The target is an ArsR-type helix-turn-helix protein from Actinomycetes, or possibly one domain of it. The site addressed here combines helical faces, a short strand and adjoining loops, and the binder is a nanobody of 113 residues.

Target sequence: MTLTRAERIELLQAVADPVRWAVLEELADTTKCVCDIRKRVPVPANLLSYHLKVLRDTGLVTATRRGRWIDYALADDARRLMHAALPGGPAEGPA

Starting nanobody: QVQLQESGGGLVQPGGSLRLSCAASGTIADIDILGWYRQAPGKERELVASISKRNIKLYAESVEGRFTISRDNVKNTLYLQMNSLKPEDTAMYYCRDDTSKSWGQGTQVTVSS

Here is the predicted structure of the unmutated complex.
Amino acid sequence: MTLTRAERIELLQAVADPVRWAVLEELADTTKCVCDIRKRVPVPANLLSYHLKVLRDTGLVTATRRGRWIDYALADDARRLMHAALPGGPAEGPA
Amino acid sequence: QVQLQESGGGLVQPGGSLRLSCAASGTIADIDILGWYRQAPGKERELVASISKRNIKLYAESVEGRFTISRDNVKNTLYLQMNSLKPEDTAMYYCRDDTSKSWGQGTQVTVSS
């Protein structure tokens, strides 16, 4: 449950974008393909792909192939990562 | 599906060191998240460390400062350097592709005098 300062900042920067925030909300409780994400996050597909790559590369989101579809989900530890990235003293632990 | 094979386990005295390796059949640079897990007898399997493509590393509190996860994309291998080993670290250690949820076979680490 520990990260360096640089890693914490990189994670917070990945979360602190309006499009990426909306994507994380859409994936909070369910796996979705690009088309389903776009129903609630109406940005061009190439822009969404860029944001999904940022989230994948930091370890917040995973992509799994399902036939010709790609399903996106929160990574298993995404909430732990986001919580651990917050600056500050004694944490209450993951909510 | 990526196939994973752990090695480097063994018997070591308290305070000793071991380096675990995990070889993958696919390209590890393409895997979103790789991790090391462990399971002691009578306990649930727990996360020890994970690493993202950006080399953002998450450690369990119990191993912080003693263990280091790393990957070598040239050798296509995930590592766990374990220092200052304690009897409480005794467990079967597994590597995992957290994206595909694939597991290795495990390698036993036993810390005993």

Residues are numbered sequentially along each chain, without an antibody numbering scheme. All structures and binding outcomes are computed predictions, not measurements. Each trial modifies the best design so far, called the reference, and is compared with it.

## Trial 1: I33R

The binder's Ile33, in CDR1, rests against target Gly59 and Thr62. Following I33R, predicted binding is essentially unchanged, and the reference stands. The arginine trades Thr62 for Leu81 and a salt bridge with Asp77, gains that may only offset what is lost.

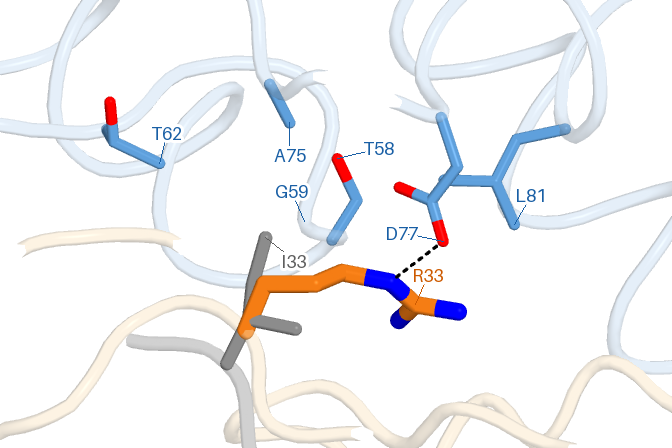
I33R near target Gly59, Thr62, Asp77 and Leu81, with the old side chain gray, the new one orange and target residues blue. Here and below, any dashes link polar atoms that lie close in one sampled model; only those that persist from model to model count as bonds in the text.

## Trial 2: T99N

Thr99, in CDR3, only grazes the target strand from Thr62 to Thr64. With T99N, predicted binding improves, and the change is kept. Asn99 lies against Thr62, hydrogen-bonds to the Ala63 backbone and uses its own backbone to bond with Thr64, probably securing the loop along the strand.

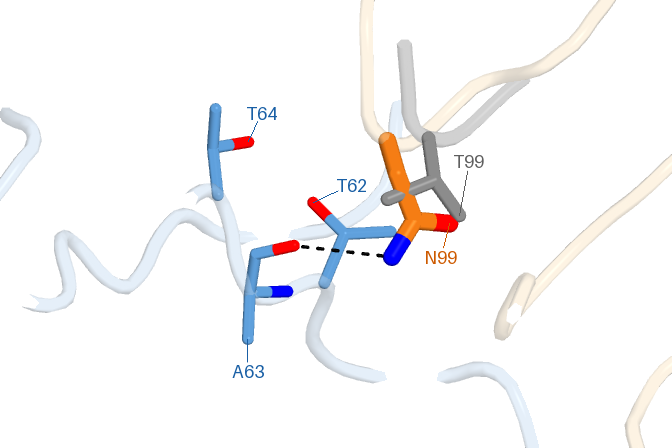
T99N beside target Thr62, Ala63 and Thr64.

## Trial 3: I56M

Ile56, in CDR2, nestles among target Glu7, Glu10, Leu11 and Thr58. The I56M variant is predicted to bind far worse than the reference and is dropped. It yields no reliable complex, suggesting that this helical surface needs a compact, branched shape as well as hydrophobicity.

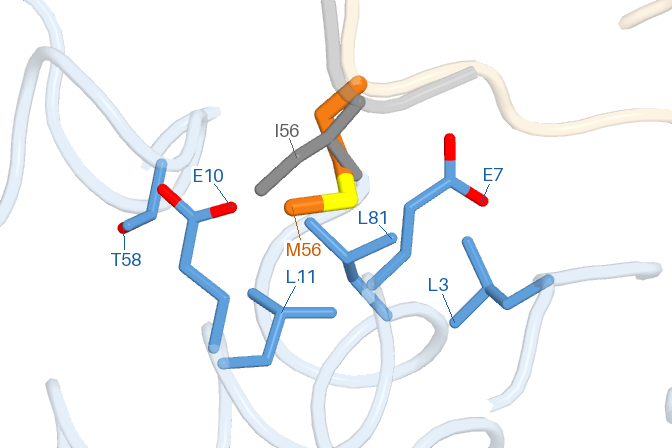
I56M with target Glu7, Glu10, Leu11 and Thr58.

## Trial 4: D32E

Asp32, in CDR1, forms a salt bridge with target Arg56, touches Thr62 and hydrogen-bonds to the Ala63 backbone. D32E greatly loosens the binder's predicted hold and is discarded. No dependable binding mode emerges. Since the charge is conserved, the extra methylene probably misplaces a carboxylate that must serve two partners.

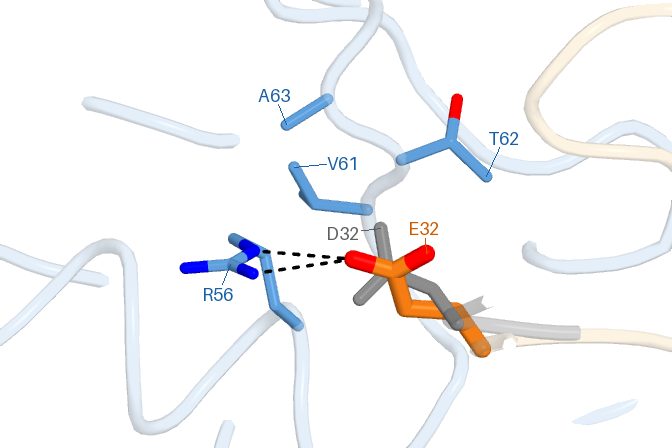
D32E with target Arg56, Thr62 and Ala63.

## Trial 5: K53Q, K57A, D98Q, S100Y

In CDR2, Lys53 touches target Asp57 but lies near the like-charged Arg56, while Lys57 bonds to Glu7 through its backbone. In CDR3, Asp98 contacts Thr62 and the similarly acidic Asp76, and Ser100 has no stable partner. Following these four changes, the complex shows improved predicted binding, and all are carried forward.

Gln53 and Gln98 still touch Asp57 and Asp76, respectively, and Ala57 retains the backbone bond. Tyr100 now lies on Thr64 and hydrogen-bonds to the Arg65 backbone. Both relieved repulsion and added contact could help, but their shares cannot be separated.

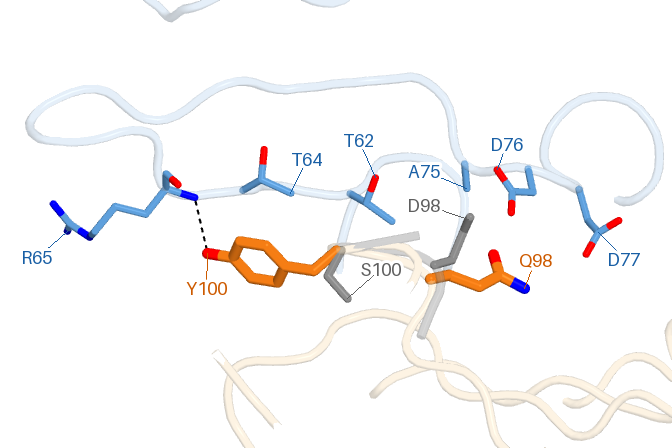
D98Q and S100Y with target Thr64, Arg65, Asp76 and Asp77.

## Trial 6: S52K, R54K, N55D, K101V

In CDR2, Ser52 and Arg54 hydrogen-bond to the backbone of target Asp57, Arg54 pairs with Glu10, and Asn55 brushes Glu7. Lys101, in CDR3, pairs with Asp76. The net prediction is much poorer binding, so the reference remains. The binder shifts, with Lys52 reaching Asp77 and the other three new residues lacking steady contacts. One new salt bridge apparently cannot replace the lost network.

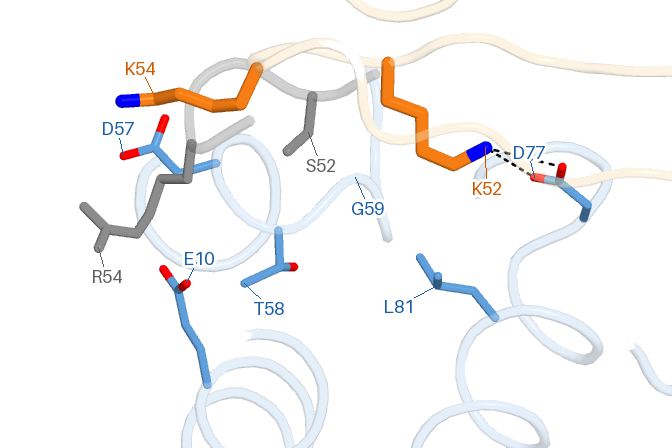
S52K and R54K with target Glu10, Asp57, Thr58 and Asp77.

## Trial 7: D32E, I33Y, L58S, R96N

Asp32 and Ile33 flank target Thr62. Leu58, in CDR2, contacts Met1, Leu3, Asp77 and Leu81, and Arg96, in CDR3, pairs with Asp76. This variant is predicted to bind far worse and is set aside. No credible complex forms. D32E does this alone, so the other changes cannot be judged.

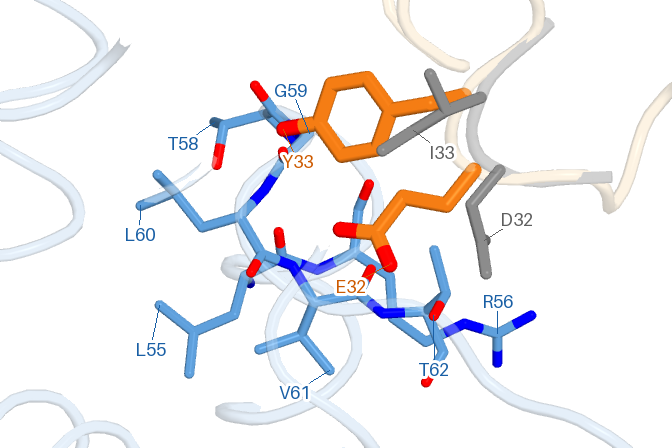
I33Y and D32E laid onto the earlier design's pose, near target Arg56, Gly59 and Thr62.

## Trial 8: R96K

The binder's Arg96 forms a salt bridge with target Asp76. R96K tightens the predicted hold and enters the reference. Lysine preserves the bridge, while binder Ile33 gains contact with Ala75 and Leu58 leaves Asp77. The slimmer cation may fit better, though the contacts offer no clear explanation.

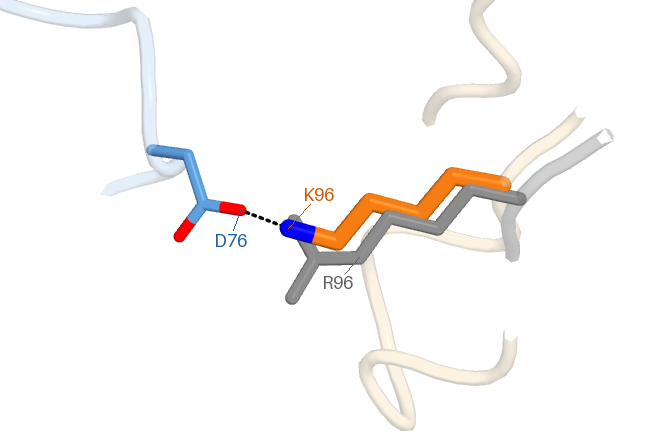
R96K beside target Asp76.

## Trial 9: I33V

Ile33 now touches target Gly59, Thr62 and Ala75. Following I33V, predicted binding improves, and valine is retained. Only the Gly59 contact survives, so added packing cannot explain the gain. A smaller residue may let its neighbours settle more comfortably.

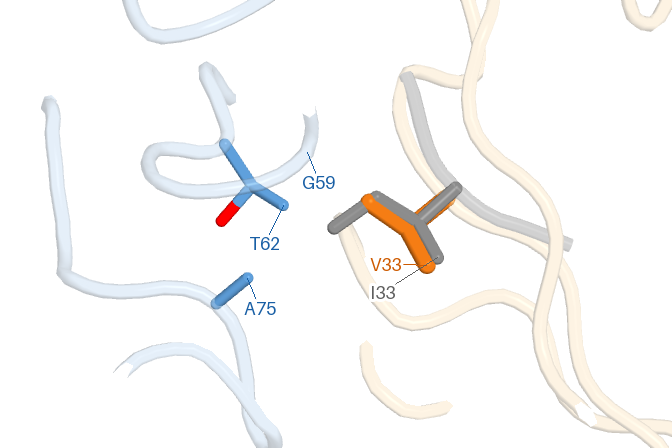
I33V with target Gly59, Thr62 and Ala75.

## Trial 10: Q98N

In the current reference, Gln98 hydrogen-bonds to target Asp77 and the Asp76 backbone. Q98N leaves predicted binding largely unaffected, and glutamine stays. The shorter amide scarcely reaches either residue, while binder Lys101 packs against Asp76. The glutamine's bonds therefore seem dispensable or readily compensated.

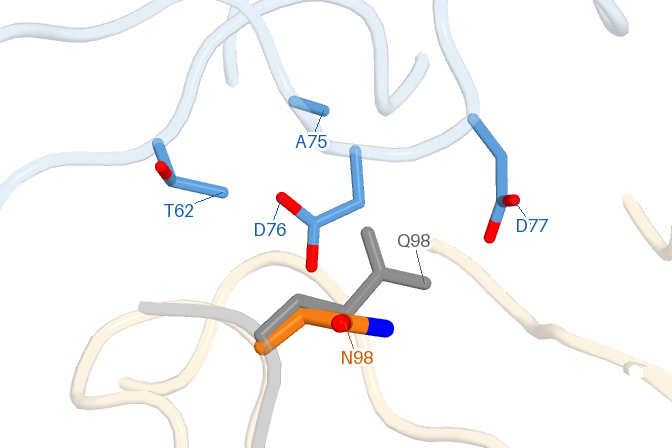
Q98N with target Thr62, Asp76 and Asp77.

## Trial 11: Y100T

Tyr100 rests on target Thr64 and bonds to the Arg65 backbone. Against the reference, Y100T is predicted to bind far worse and is rejected. Threonine hardly reaches Thr64, and distant contacts with Met1, Leu3 and Glu7 are also lost. The tyrosine may steady the whole arrangement in this design, although earlier ones dock with serine here.

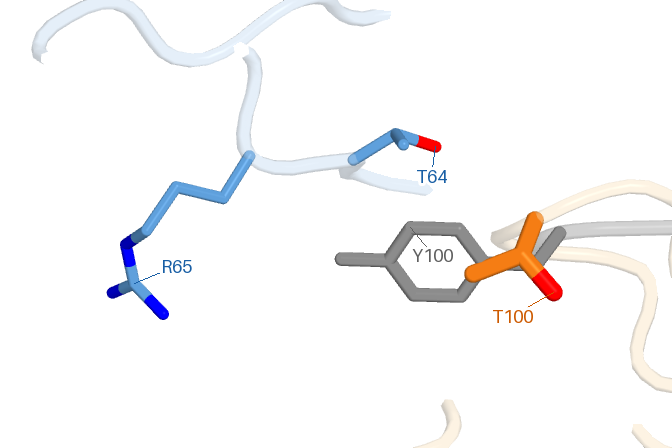
Y100T beside target Thr64 and Arg65.

## Trial 12: R54S

Arg54 forms a salt bridge with target Glu10 and a backbone-to-backbone bond with Asp57. With R54S, the predicted hold is neither tighter nor looser, so arginine remains. Serine keeps the backbone bond and adds hydrogen bonds to Glu10 and the Asp57 backbone, which appear to substitute for the charge pairing.

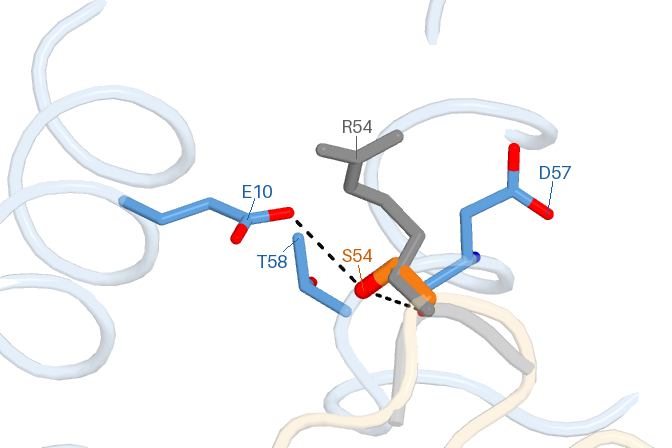
R54S with target Glu10, Asp57 and Thr58.

## Trial 13: D32N, S50T, L58F, N99R

Asp32 pairs with target Arg56, and Asn99 bonds to the Ala63 backbone. In CDR2, Ser50 skims Asp77, and Leu58 packs against Met1, Leu3 and Leu81. Following these changes, predicted binding is severely impaired, and none is kept. The binder has no reliable placement. Lost charge at position 32 and added bulk elsewhere are plausible causes, but neither is isolated.

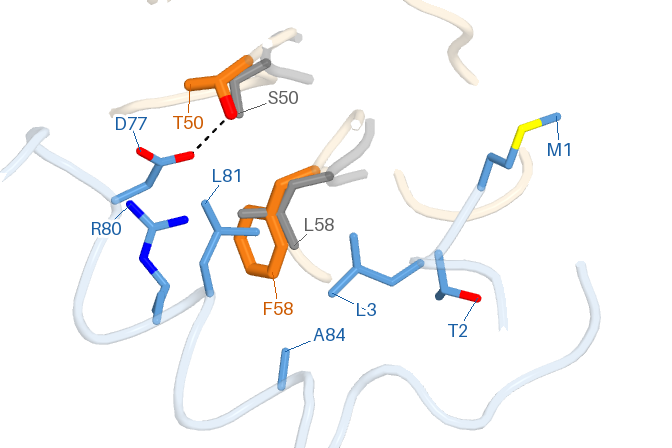
L58F and S50T with target Met1, Leu3, Asp77 and Leu81.

## Trial 14: D32E, Q53Y, I56R, Q98K

Asp32 engages target Arg56, Gln53 lightly touches Asp57, Ile56 sits against Leu11 and its neighbours, and Gln98 bonds to Asp76 and Asp77. The combination gives far poorer predicted binding and is not adopted. No trustworthy complex results. Arginine may fit badly at position 56, but D32E could account for the whole loss.

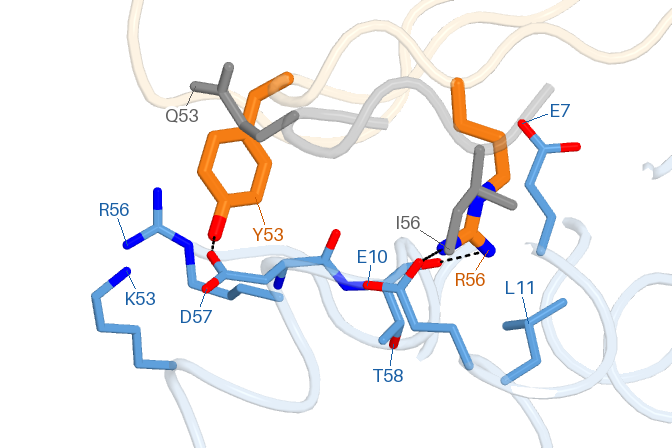
I56R and Q53Y with target Glu10, Leu11, Arg56 and Asp57.

## Trial 15: A57G

The binder's Ala57 hydrogen-bonds to target Glu7 through its backbone. The A57G variant is predicted to bind about as well as the reference, which is retained. The bond persists, as it does with lysine and alanine, so the side chain probably matters little.

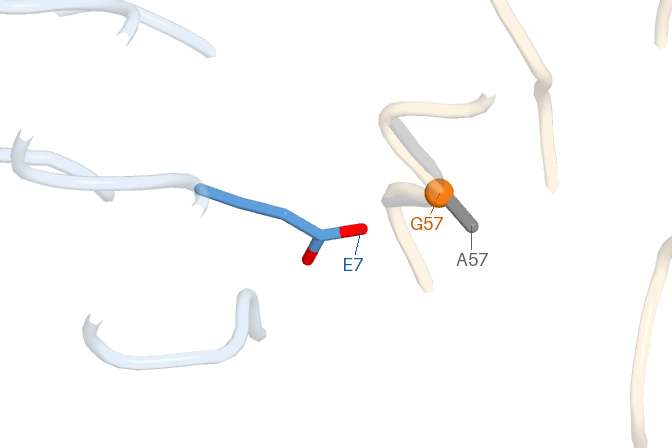
A57G beside target Glu7.

## Trial 16: V33F

Val33 touches only target Gly59. V33F makes the predicted hold much looser, and valine stays. No convincing complex is obtained. A rigid ring probably cannot fit here, whereas the flexible arginine tolerated earlier can reach away toward Asp77.

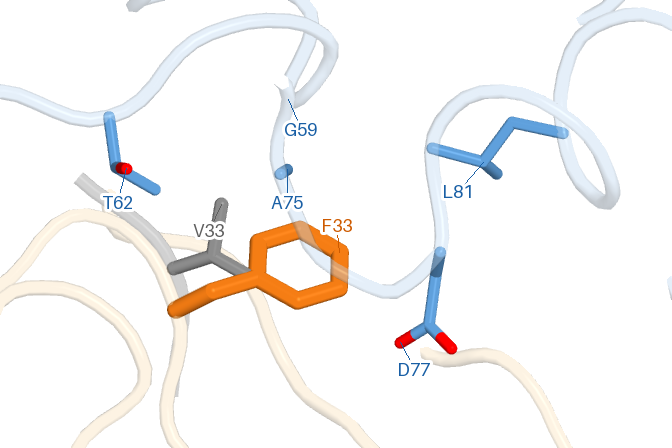
V33F with target Gly59, Thr62, Ala75, Asp77 and Leu81.

## The resulting design and its lessons

The best design is the reference established in trial 9, carrying I33V, K53Q, K57A, R96K, D98Q, T99N and S100Y. It has a confidently modelled interface and is predicted to bind far better than the starting nanobody.

Final sequence: QVQLQESGGGLVQPGGSLRLSCAASGTIADIDVLGWYRQAPGKERELVASISQRNIALYAESVEGRFTISRDNVKNTLYLQMNSLKPEDTAMYYCKDQNYKSWGQGTQVTVSS

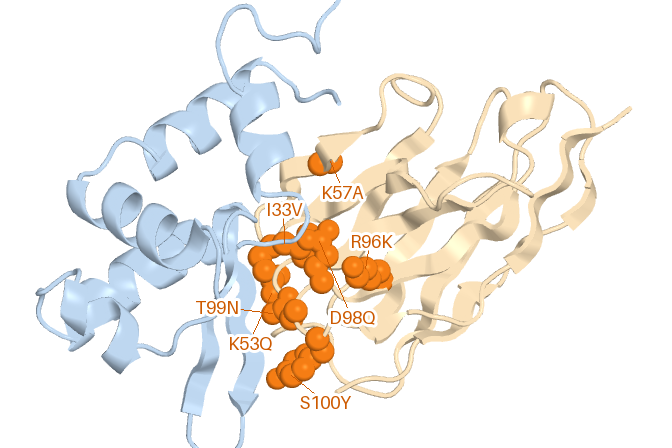
The final complex, with the target pale blue, the binder pale orange and side chains that differ from the start as orange spheres.

Along the target's strand, the predictions favor asparagine at binder position 99 and tyrosine at 100, both bonding to backbone groups. Aspartate at 32 bridges target Arg56 and Ala63, with small, hydrophobic valine beside it at 33. Against the helices, they favor branched isoleucine at 56. Leu58 covers the hydrophobic patch of target Met1, Leu3 and Leu81, and Ser52 bonds to the Asp57 backbone, though neither is tested alone.

Target Asp76 is met by lysine at 96, preferred over arginine, and by Lys101. Neutral residues at 53 and 98 avoid nearby like charges, although their individual benefit is unproven. There is latitude for arginine or serine at 54, alanine or glycine at 57, and either amide at 98. The predictions argue against lengthening Asp32, placing an aromatic ring at 33, exchanging Ile56 for methionine or shrinking Tyr100 to threonine.